The target is a putative pre-16S rRNA nuclease from Armatimonadota, possibly a single domain of it: MRIAALDYGAKRVGVAVANTELGIPLPAGILPNDLEQIVNWLQRENIERVVVGAPYLMWGEKGERVQEIERFAESLSQRLGIPVELLDERLTTIEAERRLRESNARCAKRKQAVDAVAAALLLEIYLRRLGI

The starting binder is a nanobody (VHH): DVQLVESGGGLVQPGGSLRLSCAASGDLSDFALMGWYRQAPGKQRELVATIFIDIYSGYADSVKGRFTISRDNAKNTVYLQMNSLRPEDTAVYYCNARPVYDAPDPESYWGQGTLVTVSS

The predicted pose of the binder on its target:
């Protein structure tokens, strides 16, 4: 089963993918926050399930942002005809930012790096819940 | 143009250790997903370990706890420390690099491979 995790942002979306048979999440890229482009990409990659990061299970975000992510997830599910689940992303983004601060790497694309790693960490959590 | 050169392979007894290196040259940015794959005779190439920058790494279940991937960004070099080697780890090990950027269809670069033989 091919699963994608999306780190949903206002302008762009971090993407990671995993094949459950291999169990290793891979950062896959950054997409514009454009439903049509995201749908096309997920179809091209033969994705069978999507996980979208959402903070609504935890305090800190206003209902407006959580509602936006829920609407996006519903639209995505309707367009693809596949399951789309929400998972708490707050800790994965914080952890990705912490790791990048401790890195010696140049940070020309620091925000994209955070988004890609956060998506991979989200997928790790999801796979662990599935027993993979 | 990007070139990947693996080194550090060789013959080792079971329980032994080896350290593989993959030196990248050319226009490969720090913003690349790098990893090690291996291919045993008659088998398909499989992912062993992957690293993104020096902040995210992942491992195949068969090597967890025995292998460690690391990256020296200053040298643009990725390492695979292989401990507690077993005969089933015998394979040609390939370095791979894939840029991660605005489009998720980046080019992928492969090295020529380095042979690891674990034999009693």
């Amino acid at each position: 089963m091919r699963i994608a995790a999306l780190d949903y942002g206002a302008k762009r979306v971090g993407v990671a993918v995993a094949n459950t048979e291999l169990g290793i999440p891979l950062p896959a890229g950054i997409l514009p926050n454009d439903l049509e482009q995201i749908v096309n990409w997920l179809q091209r990659e033969n994705i069978e399930r999507v996980v979208v990061g959402a903070p609504y299970l935890m305090w800190g975000e206003k209902g407006e942002r959580v509602q936006e992510i829920e609407r996006f997830a519903e639209s995505l599910s309707q367009r693809l005809g596949i399951p789309v689940e929400l998972l708490d992303e707050r800790l994965t983004t914080i952890e990705a930012e912490r790791r990048l601060r401790e890195s010696n790497a140049r940070c020309a694309k620091r925000k994209q790096a955070v988004d890609a790693v956060a998506a991979a960490l989200l997928l790790e959590i999801y796979l662990r819940r599935l027993g993979i | 143009d990007v070139q990947l050169v693996e080194s550090g392979g060789g013959l080792v007894q079971p329980g032994g250790s080896l350290r593989l290196s993959c030196a990248a040259s050319g226009d490969l940015s720090d913003f690349a997903l790098m990893g090690w794959y291996r291919q045993a005779p008659g088998k398909q190439r499989e992912l062993v370990a992957t690293i993104f920058i020096d902040i995210y790494s992942g491992y195949a279940d068969s090597v967890k706890g025995r292998f460690t991937i690391s990256r020296d960004n200053a040298k643009n070099t990725v390492y695979l420390q292989m401990n507690s080697l077993r005969p089933e780890d015998t394979a040609v090990y390939y370095c791979n690099a894939r840029p991660v950027y605005d489009a998720p269809d980046p080019e992928s670069y492969w090295g020529q491979g380095t042979l690891v033989t674990v034999s009693s």

The site spans the target's loop and strand from I24 to P32, the helix bearing W41, and the helices and loop between R99 and E124. At the start, the binder's CDR2 lies against P27 and the helices around L100 and V117, its CDR1 residue F31 meets K109 and A113, and its CDR3 residue P104 reaches W41. Nanobody numbering runs sequentially along the chain, with no antibody scheme applied.

All structures and outcomes here are computed, and none is measured. Each mutant is compared with the parent, the best design up to that point.

The way I see it, the mutant combining Y56E, D102Y and P104Y is a large predicted loss for binding. It has no reliable modelled placement on the target. In the parent, binder Y56 lies among target P27, V117, A120 and L121 and hydrogen-bonds to E124 and the backbone of P25. Glutamate there would bring like charges together, but the two CDR3 swaps could also contribute.

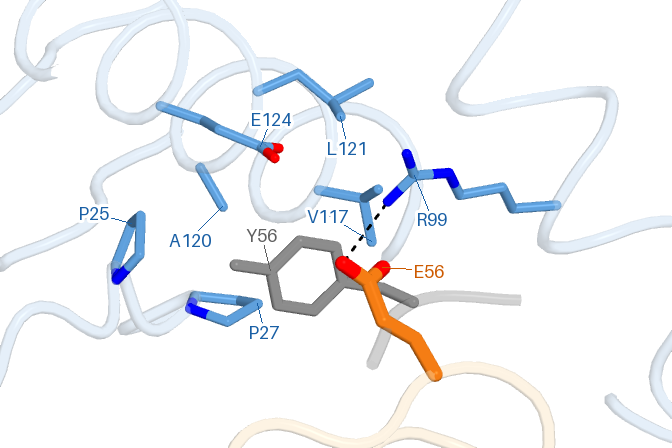
Y56E near target P25, P27, V117 and E124, with the old side chain gray, the new one orange and target residues blue. Only one of the repeated predictions is pictured each time, with dashes for its possible hydrogen bonds; some don't hold up in repeat predictions, and the text doesn't count them.

Should the binder carry I55Q, its predicted affinity will fall sharply. Binder I55 nestles against target R99, L100 and V117, with a backbone hydrogen bond to R99. With glutamine, the complex cannot be modelled convincingly. A polar amide is probably a poor match for this largely nonpolar patch.

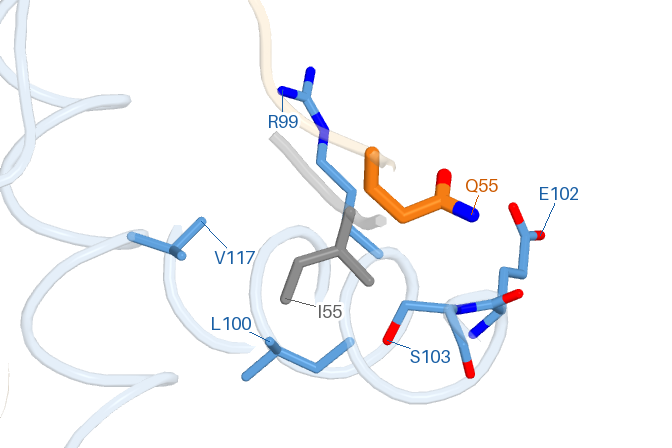
I55Q beside target R99, L100 and V117.

Relative to the parent, D54T with Y56K and G58V seems to strongly disfavor complex formation in the model. Again no trustworthy arrangement emerges. The swaps replace the aspartate that bonds to target S103, remove the tyrosine ring, and add bulk near target I24. Their separate effects are unknown.

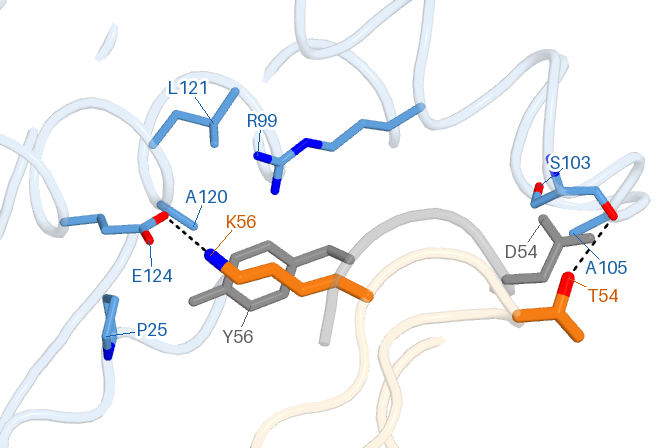
Y56K and D54T with target P25, S103, L121 and E124.

I read F31Y with F52E and D102T as a large loss for predicted binding. The binder's position becomes uncertain. F52E is a plausible cause, since it puts a charge where a ring covered target P27, A113, A116 and V117, but it is not separated from the other swaps.

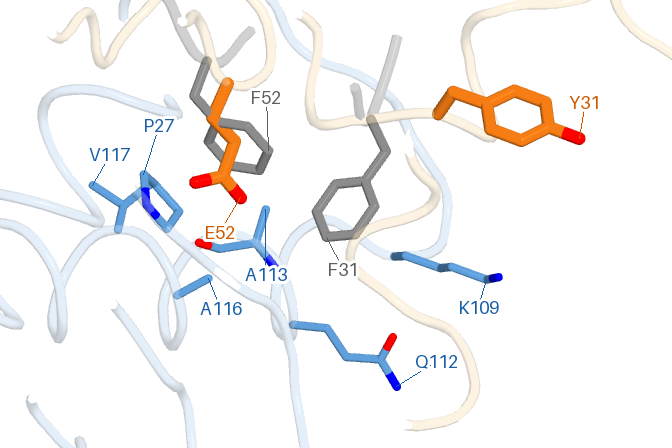
F52E and F31Y with target P27, K109, A113 and V117.

With L33V, the binder's computed affinity holds about steady. The shorter CDR1 side chain trades contact with target L26 for contact with P27, apparently an even exchange. The starting design remains the parent.

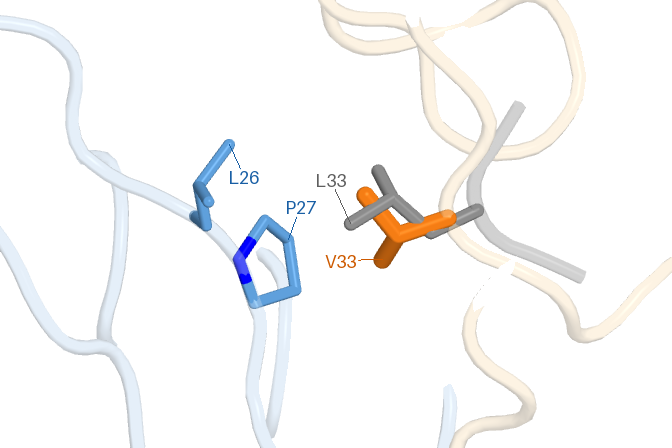
L33V next to target L26 and P27.

Against the parent, G58A with V100I and P104L is predicted to strongly favor complex formation. Binder I100 settles onto target P27, A28 and G29, which valine only grazed. Binder L104 keeps the contact with target W41 and extends to L31 and P32, while A58 only brushes I24 and P25.

Between the two CDR3 swaps, the unchanged binder A103 now rests on target G29 and L31 and forms a main-chain hydrogen bond with I30. A closer fit of CDR3 along this strand probably outweighs some lost packing in CDR2, though no single swap can take the credit. All three carry forward in the new parent.

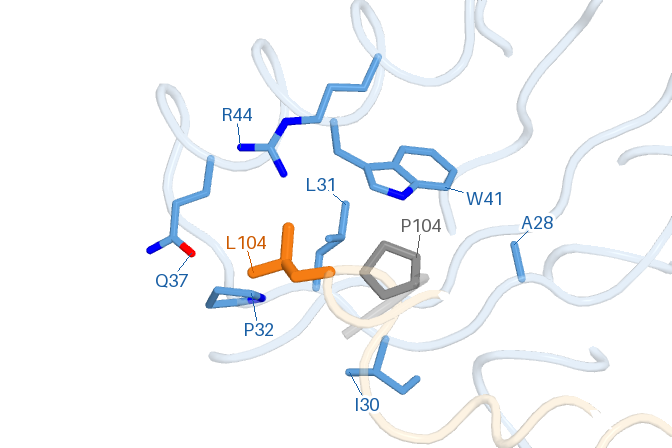
P104L among target L31, P32 and W41.

To my eye, Y56H is a loss for modelled binding. Histidine still touches target P27, V117 and A120, but loses L121 and the hydrogen bonds to P25 and E124. The smaller ring seems too short to reach the polar partners of the tyrosine hydroxyl.

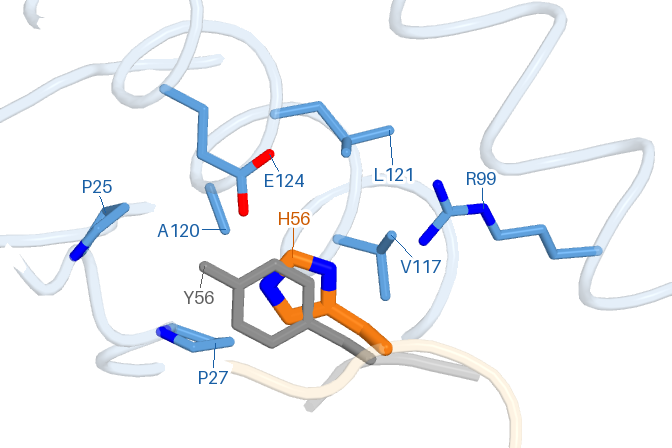
Y56H with target P25, P27, A120 and E124.

Should the binder carry Y56F, its affinity is expected to fall. Phenylalanine lies against target P25, P27 and A120, but gives up both hydrogen bonds and the packing with V117 and L121. Since only the hydroxyl is removed, that group likely both bonds to the target and holds the ring in place.

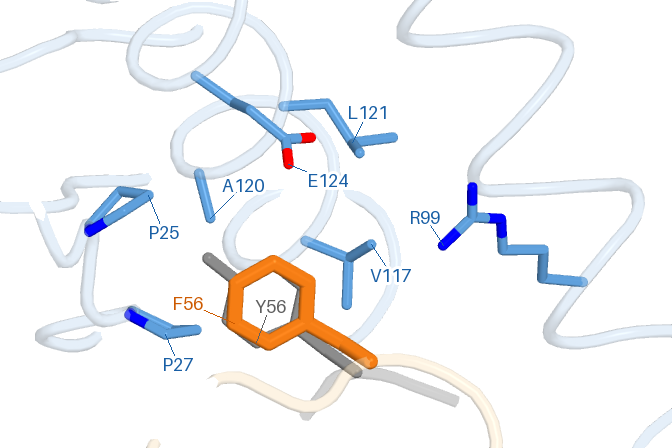
Y56F with target P25, P27, V117 and E124.

Relative to the parent, F52S appears to disfavor the predicted complex. Phenylalanine covers target A113 and V117, whereas serine only skims P27 and V117. Binder Y56 also loses its bond to target E124, and binder I100 its contact with A28, suggesting that bulk at position 52 supports the surrounding interface.

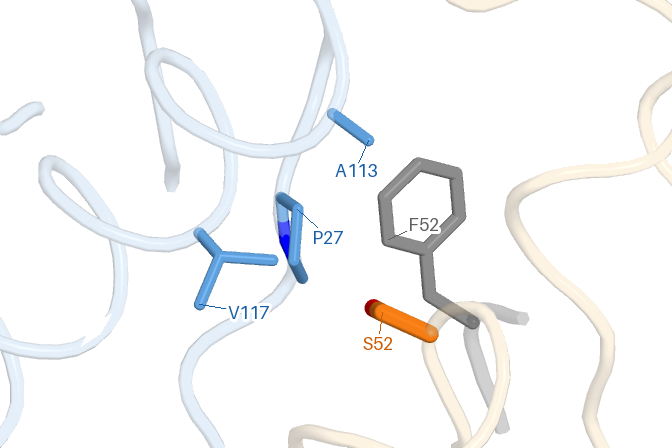
F52S facing target P27, A113 and V117.

As I see it, Y56V is a large computed loss for binding. Valine loses all of tyrosine's packing and hydrogen bonding and merely grazes target R99. Binder D54 loses its bond to target S103, and new contacts from binder F31 and I53 do not compensate. The larger drop than with histidine or phenylalanine suggests that a ring has value in itself.

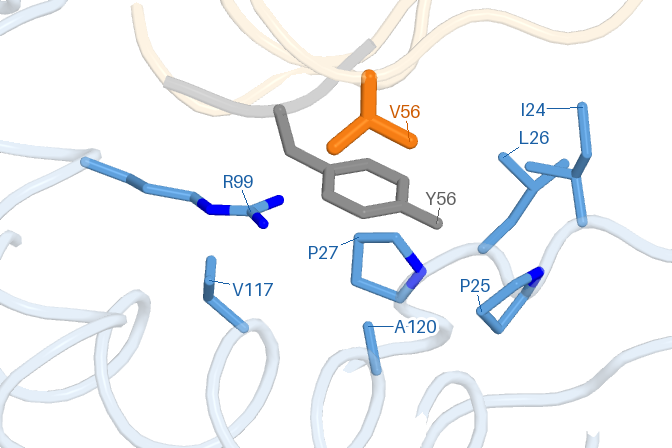
Y56V with target P25, P27, R99 and V117.

If the binder carries D54Q, I55M and Y56L, its predicted affinity drops steeply. Glutamine does not keep the bond to target S103, methionine retains packing with R99 but leaves L100 and V117, and leucine makes only glancing contacts. The whole CDR2 segment loosens, and the cost cannot be assigned to one swap.

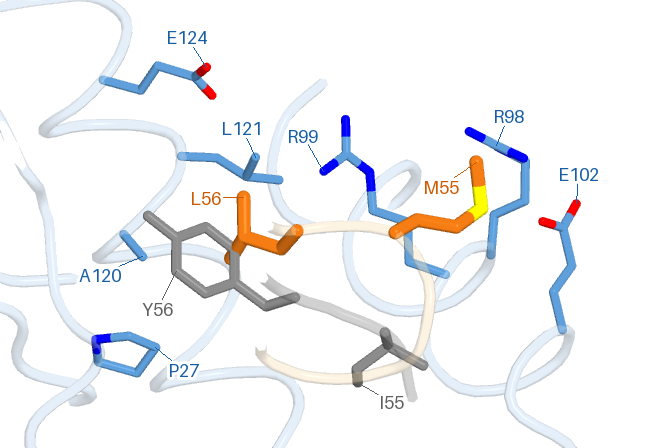
Y56L and I55M with target P27, R99, L121 and E124.

Compared with the parent, Y101E seems to favor complex formation in the model. Tyrosine in this CDR3 position lies against target K109. Glutamate keeps that contact and adds a salt bridge, which probably explains the gain. Elsewhere, binder F31, F52 and Y56 pick up packing with target I30, P27 and E124 respectively, while binder T50 leaves L26. This mutant becomes the parent.

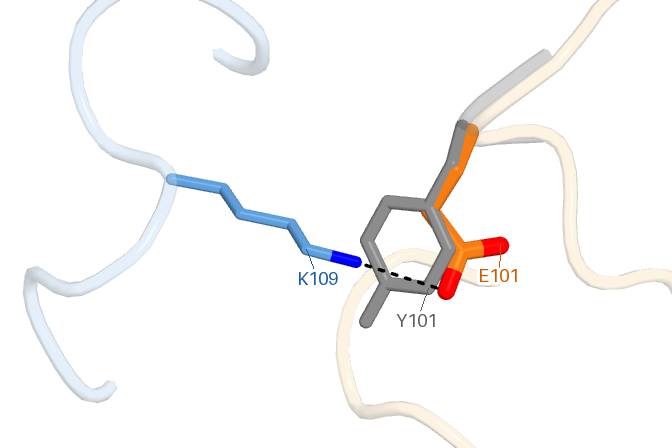
Y101E beside target K109.

My reading is that I55W is a large loss for predicted binding. Tryptophan still meets target R99, L100 and V117, but the backbone hydrogen bond to R99 is gone. Binder F31 shifts away from target I30 and Q112, and framework L47 leaves I24. The large ring seems to displace the binder. Taken with I55Q, this suggests that both size and nonpolar character matter here.

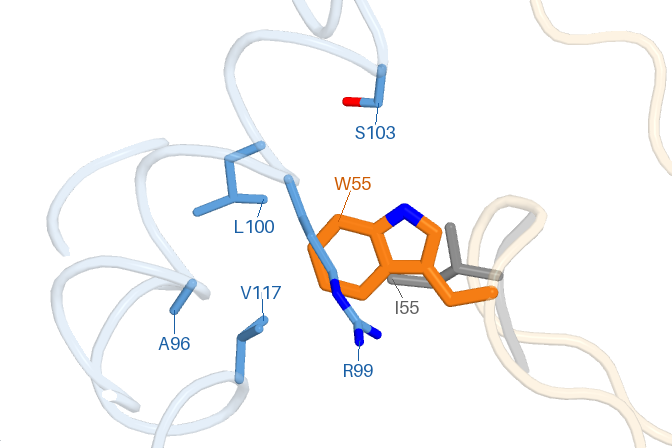
I55W near target R99, L100 and V117, with the old binder laid onto the new pose.

Should the binder carry D30G, F52I and E101I, its modelled affinity will fall. Binder D30 had little contact to lose, and I52 still reaches target P27 and V117, exchanging A113 for A116. Binder I101 cannot form the salt bridge to target K109, and binder Y56 loses its bond to P25. These lost polar contacts are plausible causes, though no swap is isolated.

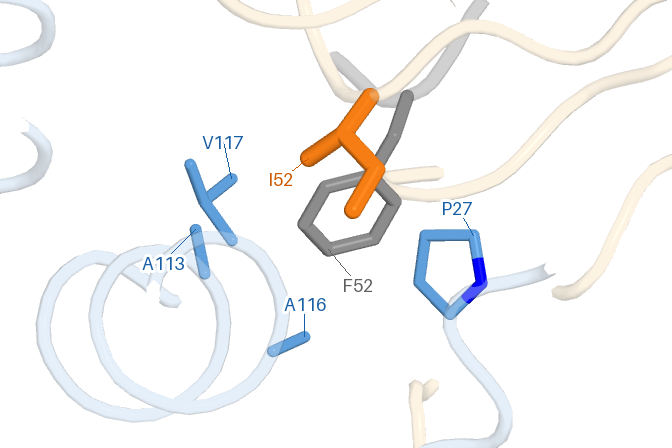
F52I with target P27, A113, A116 and V117.

Relative to the parent, F52Y with S57T and L104D is predicted to disfavor complex formation. Binder Y52 sits much as phenylalanine did, and position 57 stays clear of the target. Binder D104 gains a salt bridge to target R44 but abandons P32 and W41, and binder A103 loses its backbone bond to R44. The new charge pair may not repay the lost packing, although the other swaps could share the cost.

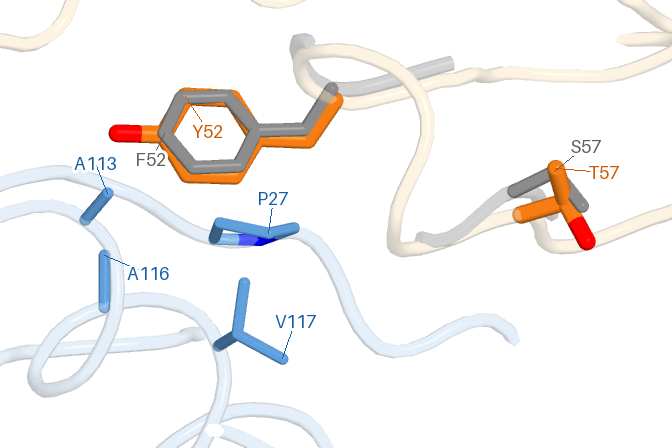
F52Y and S57T with target P27, A113, A116 and V117.

The way I see it, D54E is a predicted loss for binding. Aspartate hydrogen-bonds to target S103, whereas glutamate loses that bond and only brushes N104 and A105. The charge is unchanged, so the extra length probably carries the carboxylate past its partner.

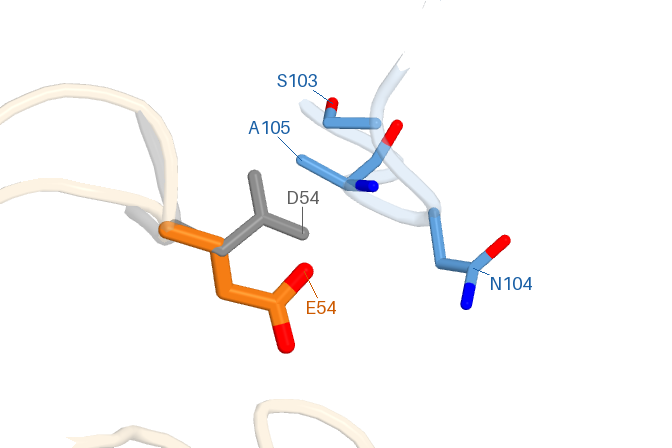
D54E beside target S103, N104 and A105.

With L33R, the binder's expected affinity stays about the same. Leucine has only a faint contact with target P27 in this parent. Arginine lies along L26 and bonds to the backbone of P27, and the contacts do not explain why this brings no gain. The swap is not kept.

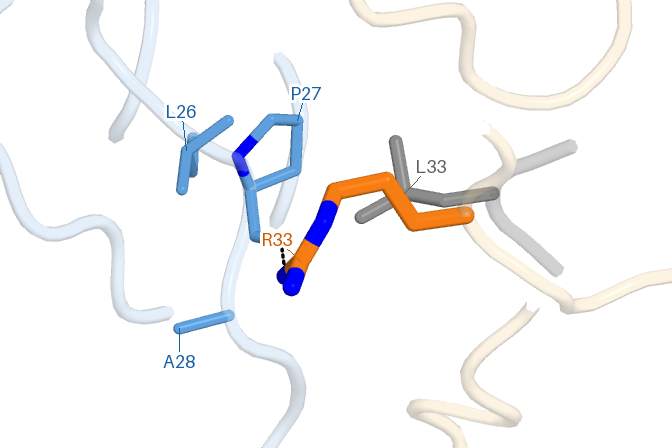
L33R along target L26, P27 and A28.

Set against the parent, F31D with D54S and I100M seems to strongly disfavor the modelled complex. Binder D31 gives up the ring's packing with target I30, K109, Q112 and A113. Binder S54 loses the bond to S103, and M100 keeps P27 and A28 but not G29. With each CDR losing something, the drop cannot be traced to one swap.

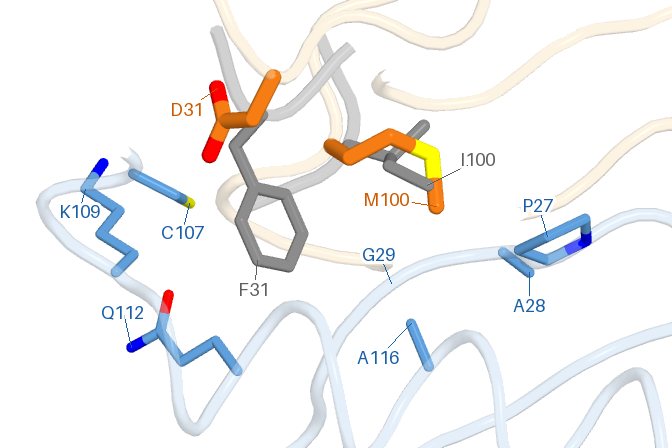
I100M and F31D with target P27, A28, G29, K109 and Q112.

The best design overall carries G58A, V100I, Y101E and P104L. Its predicted binding is far better than that of the start, and its interface is modelled with confidence: DVQLVESGGGLVQPGGSLRLSCAASGDLSDFALMGWYRQAPGKQRELVATIFIDIYSAYADSVKGRFTISRDNAKNTVYLQMNSLRPEDTAVYYCNARPIEDALDPESYWGQGTLVTVSS

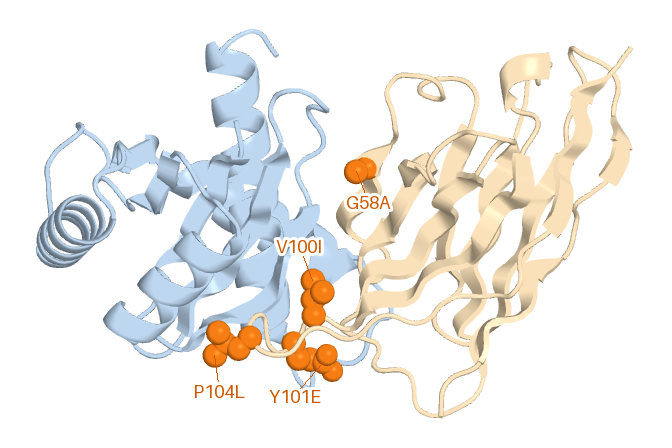
The final complex, with the target pale blue, the binder pale orange and side chains that differ from the start shown as orange spheres.

For this target, the predictions favor keeping the CDR2 core intact. Binder position 56 wants tyrosine, with its ring against target P27, V117, A120 and L121 and hydrogen bonds to P25 and E124. Position 55 wants a medium nonpolar residue like isoleucine against L100 and V117, position 54 a short aspartate for S103, and position 52 a bulky hydrophobe like phenylalanine over A113 and V117.

In CDR3, they favor an acid at binder position 101 opposite target K109. They also favor isoleucine at 100 and leucine at 104, flanking A103 as it bonds to the backbone of target I30, although that pair is supported only jointly and alongside G58A. In CDR1, F31 is worth keeping on the evidence of its contacts and of combined swaps, while position 33 tolerates both valine and arginine.

The predictions argue against removing the ring or hydroxyl at binder position 56, placing a polar or oversized residue at 55, lengthening 54, or putting a small polar residue at 52. More tentatively, they discourage trading the nonpolar contact at 104 for a charge.